The target is a tetratricopeptide repeat protein from Providencia.

Target sequence: MEENDANEALNWALKSAEQGCAKSQFVTGLLYYDINGPEPNWFKAFEWIEKSANNGLPHAQAMLGFMYQHGQAVAQNKIKAKQLYEAAIEQQNEDGYNYLGKMYESGDGIPIDKQKAQLLFAQEKIARVLTIINNNNYPCQQNEISH

Starting minibinder: MRRRLTPEEREELKRRGREAFREFYRENLPLFRKLAEAIKGSDDPRAAGELAMELFEGVFDVIYGIVYEED

Every structure here, and every gain, loss or tie, was computed rather than measured.

Round 1 tried G58R in the binder's second helix, which was probably a worse binder. Neither it nor the starting design could be placed reliably on the target, so no contacts explained the drop.

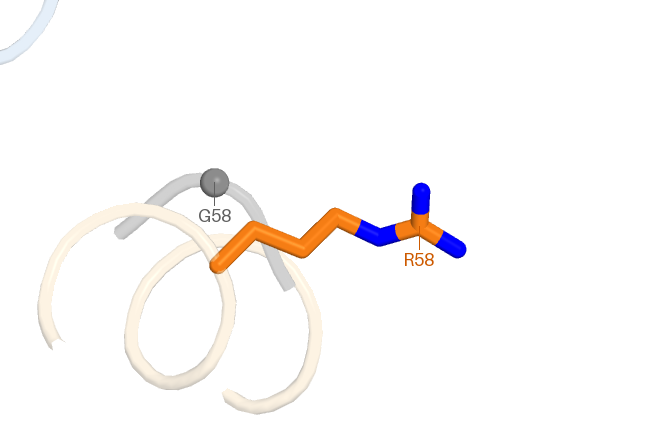
G58R with the old binder overlaid on the new pose, old side chain gray and new orange; target residues, blue in these close-ups, are too distant to appear. The close-ups each come from a single predicted structure, whose polar contacts are dashed; the discussion ignores those that don't recur across predictions.

In round 2, E70D was predicted to preserve affinity. It shortened an acidic side chain near the binder's C-terminus, and the binding mode stayed uncertain. The starting design remained the best so far.

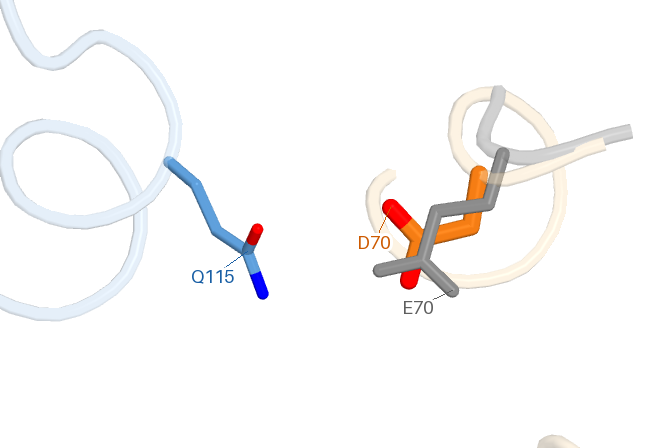
E70D with target Q115.

Round 3 combined L31T and A38M in the first helix, and predicted binding went down. One put a small polar residue in place of leucine, while the other added bulk. With no dependable pose, I couldn't blame either individually.

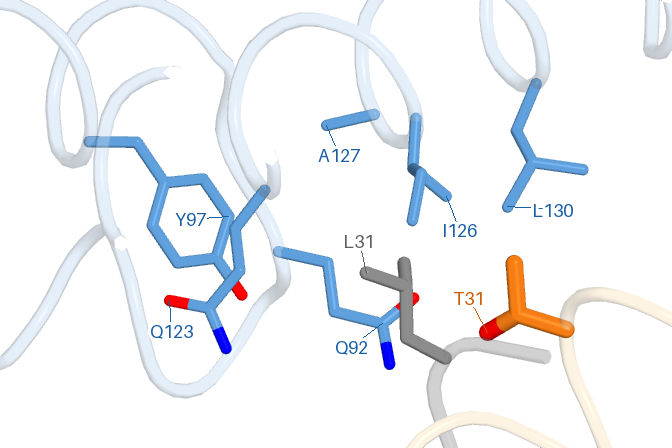
L31T with target Q92, Y97, Q123, I126, A127 and L130.

In round 4, L51P and V59I together seemed to disfavor the modelled complex. The pose was still unresolved, though proline was a natural suspect: it lacks the backbone NH needed for hydrogen bonding within the second helix.

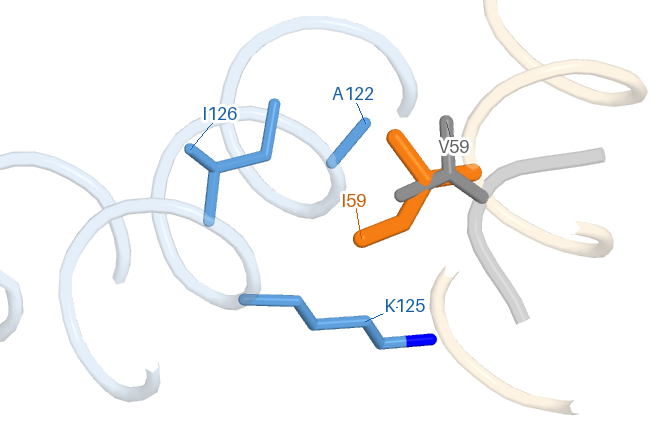
V59I with target A122, K125 and I126.

Round 5 paired F24I in the first helix with D43Y in the connecting loop, probably making a worse binder. The pair removed an aromatic ring at one site and traded a charge for a ring at the other. There was no trustworthy interface to interpret.

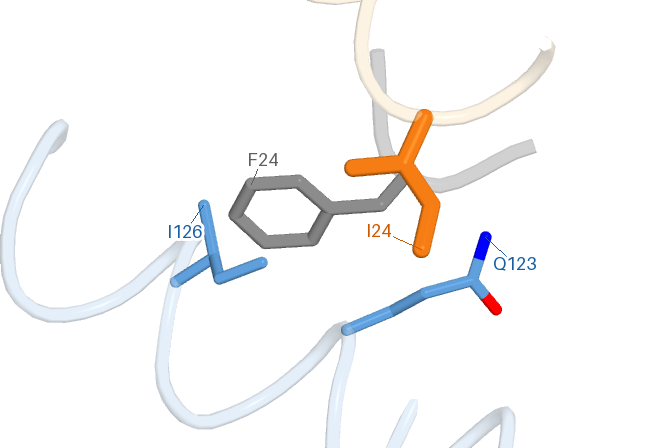
F24I with target Q123 and I126, the old binder overlaid on the new pose.

In round 6, V59I alone was predicted to leave affinity about the same, again without a settled pose, and was not kept. Since the extra carbon was tolerated, L51P looked like the cause of the loss in round 4.

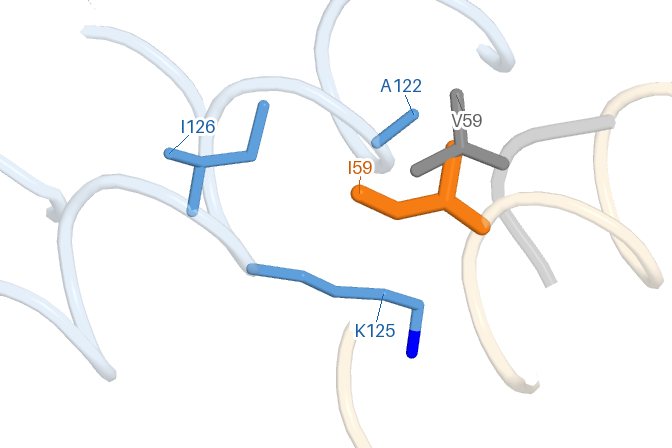
V59I with target A122, K125 and I126.

Round 7 tested F32Y, and computed binding fell. This added a hydroxyl to a ring in the first helix. Burying a hydroxyl without a partner can be costly, but the placement was too uncertain to tell whether that happened.

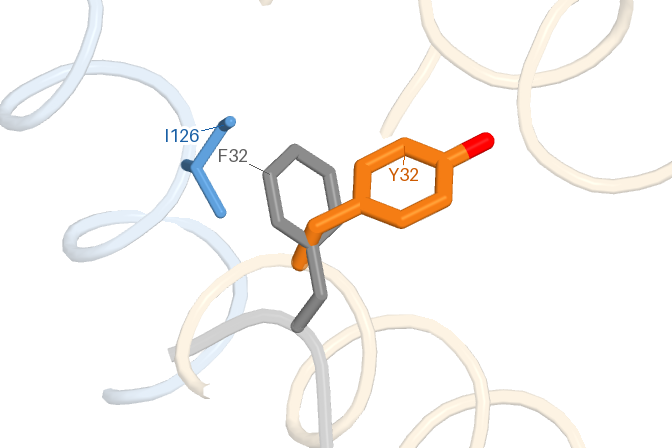
F32Y with target I126.

In round 8, V62I seemed to favor the predicted complex. Where the valine version had no clear pose, binder I62 in the second helix now rested against target Q118, F121, A122 and K125. Its extra carbon plausibly filled out a patch formed by the ring, the methyl group and the nonpolar stems of glutamine and lysine. This became the best design so far.

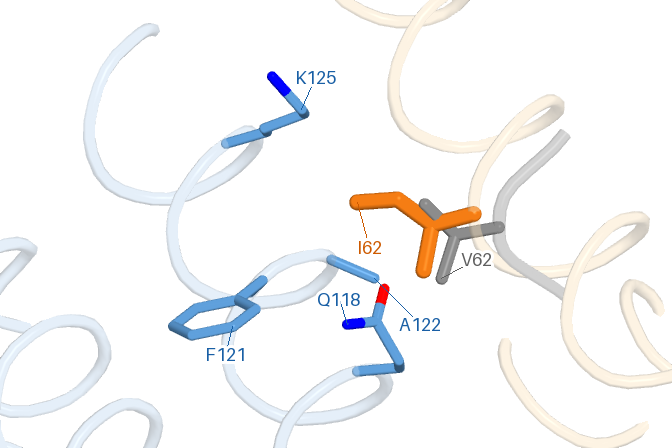
V62I with target Q118, F121, A122 and K125.

Round 9 added I39V and L55D, giving what was probably a better binder. Binder residue 39, in the first helix, only grazed target I133 before and after. In the second helix, L55 had leaned on target V129; D55 kept that contact and also reached target K125, forming a salt bridge. Meanwhile, binder L51 lost target I132, and binder I62 lost target F121. The charge pair was an appealing explanation, but this round could not separate the mutations. Both were carried forward.

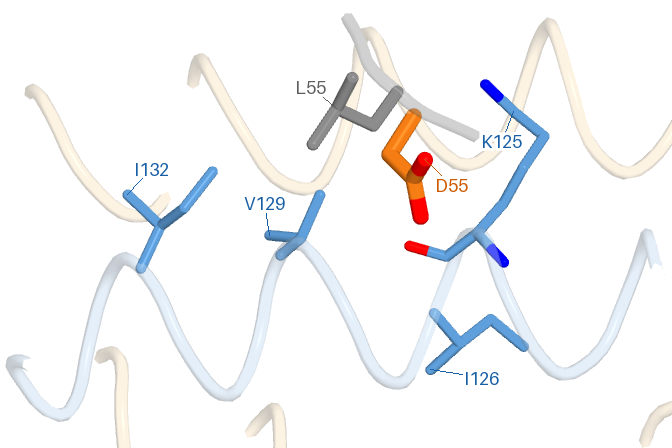
L55D with target K125, I126, V129 and I132.

In round 10, A52R was predicted to reduce affinity sharply relative to that design. Binder A52, in the second helix, had just brushed target V129, and with arginine the pose became unreliable. A long, charged side chain probably fitted poorly so near a hydrophobic surface.

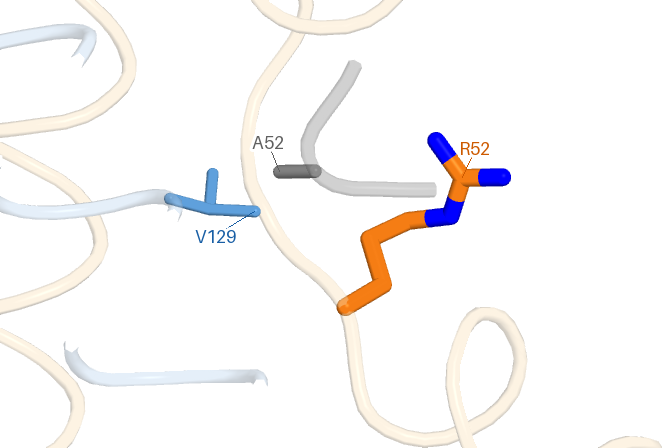
A52R overlaid on the earlier pose, with target V129.

Round 11 reversed a charge in the first helix with K40E, and predicted binding dropped steeply. Binder K40 had no lasting contact with the target, yet the variant lost its defined pose. The contacts did not explain this.

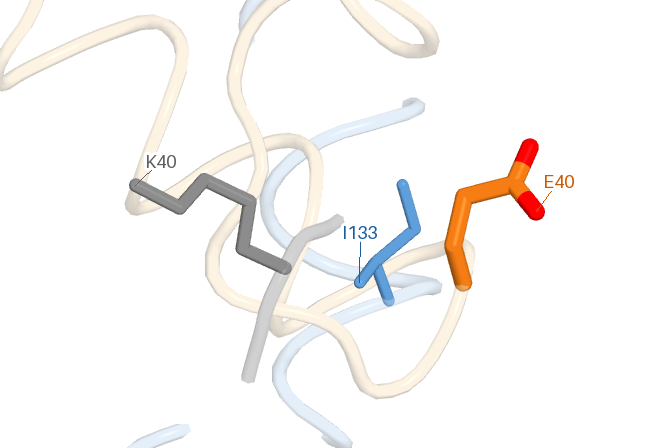
K40E overlaid on the earlier pose, with target I133.

In round 12, L31F seemed to strongly disfavor the modelled complex. Binder L31 had nestled against target Q92 and I126, whereas the phenylalanine version had no convincing placement. The rigid ring may have been too bulky. Together with the loss involving threonine in round 3, this hinted that leucine suited the site.

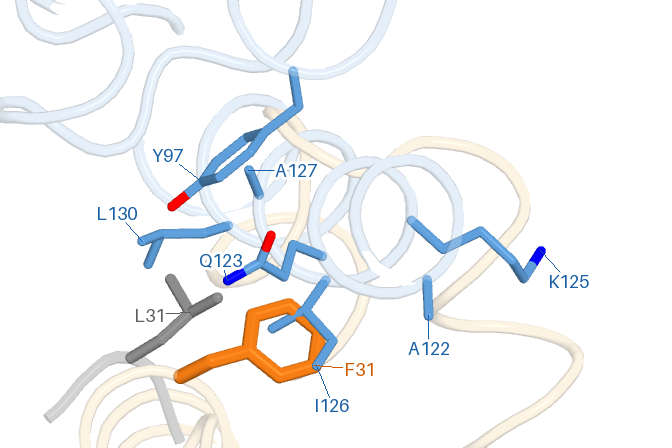
L31F overlaid on the earlier pose, with target residues including Y97, Q123, I126 and L130.

Round 13 combined D55L and I62P, probably making a much worse binder. The mutations removed both the acid paired with target K125 and the isoleucine lying against target Q118, A122 and K125. Proline may also have distorted the helix. No reliable pose survived, and either mutation could have contributed.

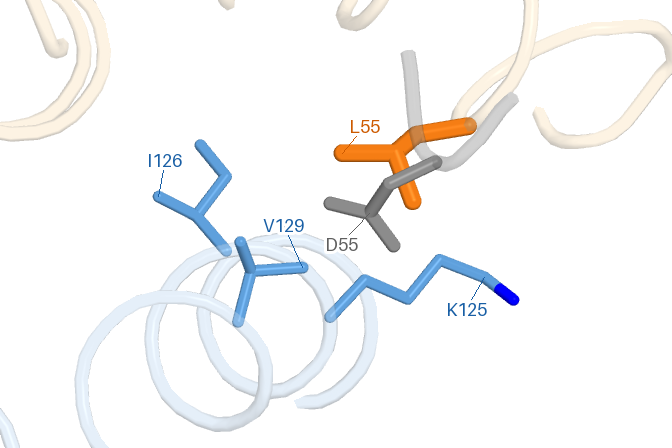
D55L with target K125, I126 and V129.

In round 14, I62E was predicted to weaken affinity greatly. Isoleucine's contacts with target Q118, A122 and K125 gave way to an uncertain pose. Although that lysine offered a possible charge partner, the site apparently needed nonpolar packing, and partly burying a carboxylate would carry a desolvation cost.

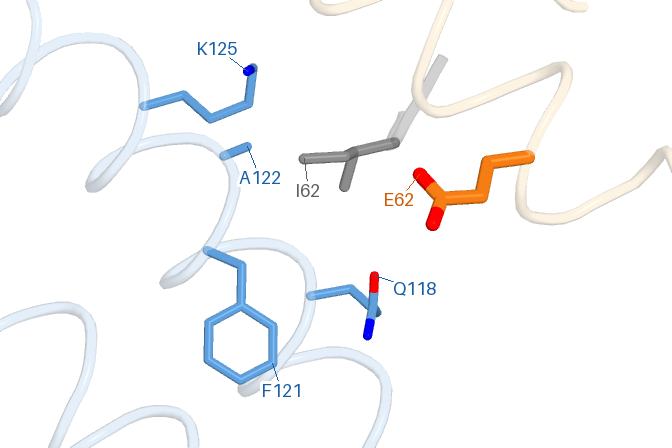
I62E overlaid on the earlier pose, with target Q118, F121, A122 and K125.

Round 15 tested D55L alone, and computed binding went down. Leucine still touched target V129 but lost the contact and salt bridge with target K125. Binder F24 picked up target L119, evidently without making up the difference. So aspartate was preferred to leucine here, and the larger loss in round 13 probably owed much to I62P.

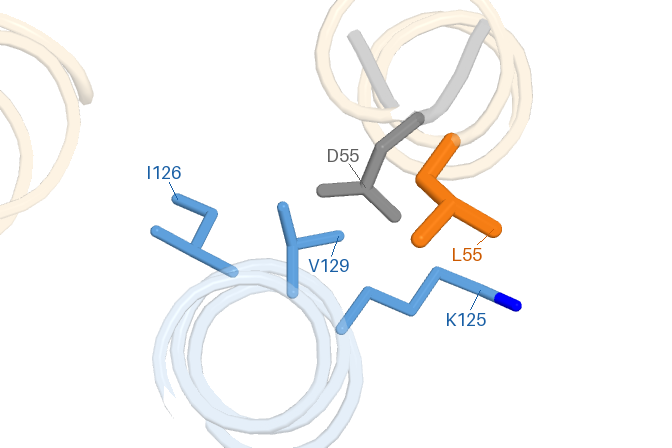
D55L with target K125, I126 and V129.

In round 16, L51I with D55S seemed to heavily disfavor the predicted complex. Both original binder residues had touched target V129, and D55 had also paired with target K125. Afterwards, the binder could not be placed with confidence. Isoleucine branches closer to the backbone than leucine, and serine is a fairly poor helix former, but neither effect was isolated.

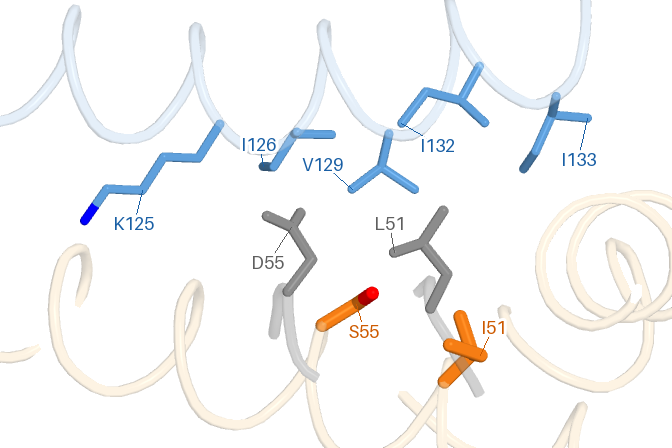
D55S and L51I with target K125, I126, V129, I132 and I133.

Round 17 tried D55A, which was probably a better binder. Alanine gave up the salt bridge to target K125 and sat against target I126 and V129. Elsewhere, binder L35 gained target I126, binder V59 gained target A122, and binder I62 recovered target F121. Binder F24 lost target I126, and binder L35 lost target L130.

The salt bridge was therefore dispensable. My reading was that a small, helix-friendly residue let the surfaces settle together, while aspartate's charge pair had offered a lesser advantage over bulky leucine. Serine was small too, but it was polar and came with L51I. D55A was kept in the best design so far.

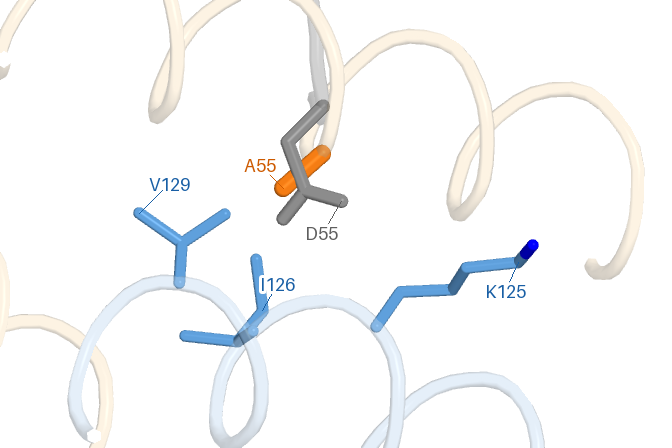
D55A with target K125, I126 and V129.

In round 18, E12S and E50R, in the first and second helices respectively, were predicted to enhance affinity. Neither position had a persistent target contact before or after. Binder L35 regained target L130, while binder A55 lost target I126. The pair made the binder's net charge more positive, so an indirect electrostatic effect was possible, but the contacts gave no clear explanation. Both mutations were kept.

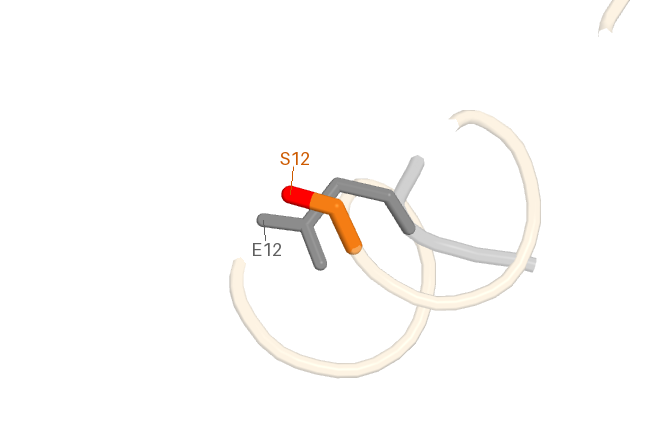
E12S, with no target residue near enough to draw.

That made the round 18 design the overall best, carrying E12S, I39V, E50R, L55A and V62I relative to the start. It was predicted to bind far better, with a confidently modelled interface.

Final minibinder: MRRRLTPEERESLKRRGREAFREFYRENLPLFRKLAEAVKGSDDPRAAGRLAMEAFEGVFDIIYGIVYEED

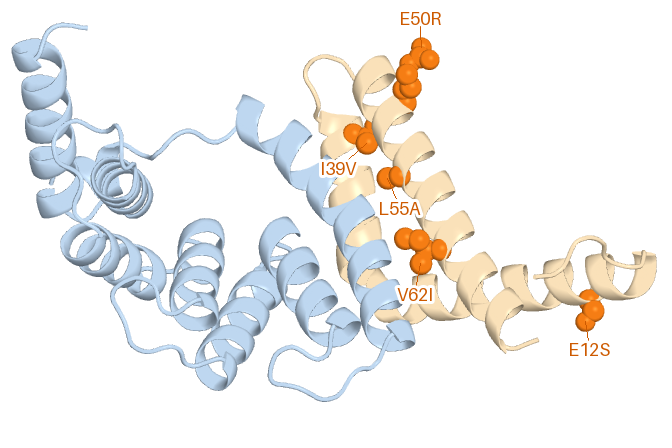
The final complex, with the target pale blue, the binder pale orange and side chains that differ from the start as orange spheres.

Overall, the predictions favored two binder helices covering a largely hydrophobic, helical stretch of the target. Target I126 was central, contacted by binder L31, F32, L35, F56 and V59. On one side, binder L35 and L51 covered target V129, with little A38 and A48 against target I133. On the other, binder F24 met target L119 and A122, and binder I66 met target Q115, Q118 and L119. Binder N28 and K34 supplied hydrogen bonds to target Q123 and the loop residue Q92, respectively. Many of these positions were never varied alone, so their roles came from the modelled structure.

The clearest predicted preferences in the binder were isoleucine at 62, against target Q118, F121, A122 and K125; alanine at 55, ahead of aspartate and then leucine; and leucine over phenylalanine at 31. The predictions argued against arginine at 52, glutamate at 40 or 62, and probably proline within the second helix. Near target K125, they favored well-sized nonpolar side chains over a salt bridge.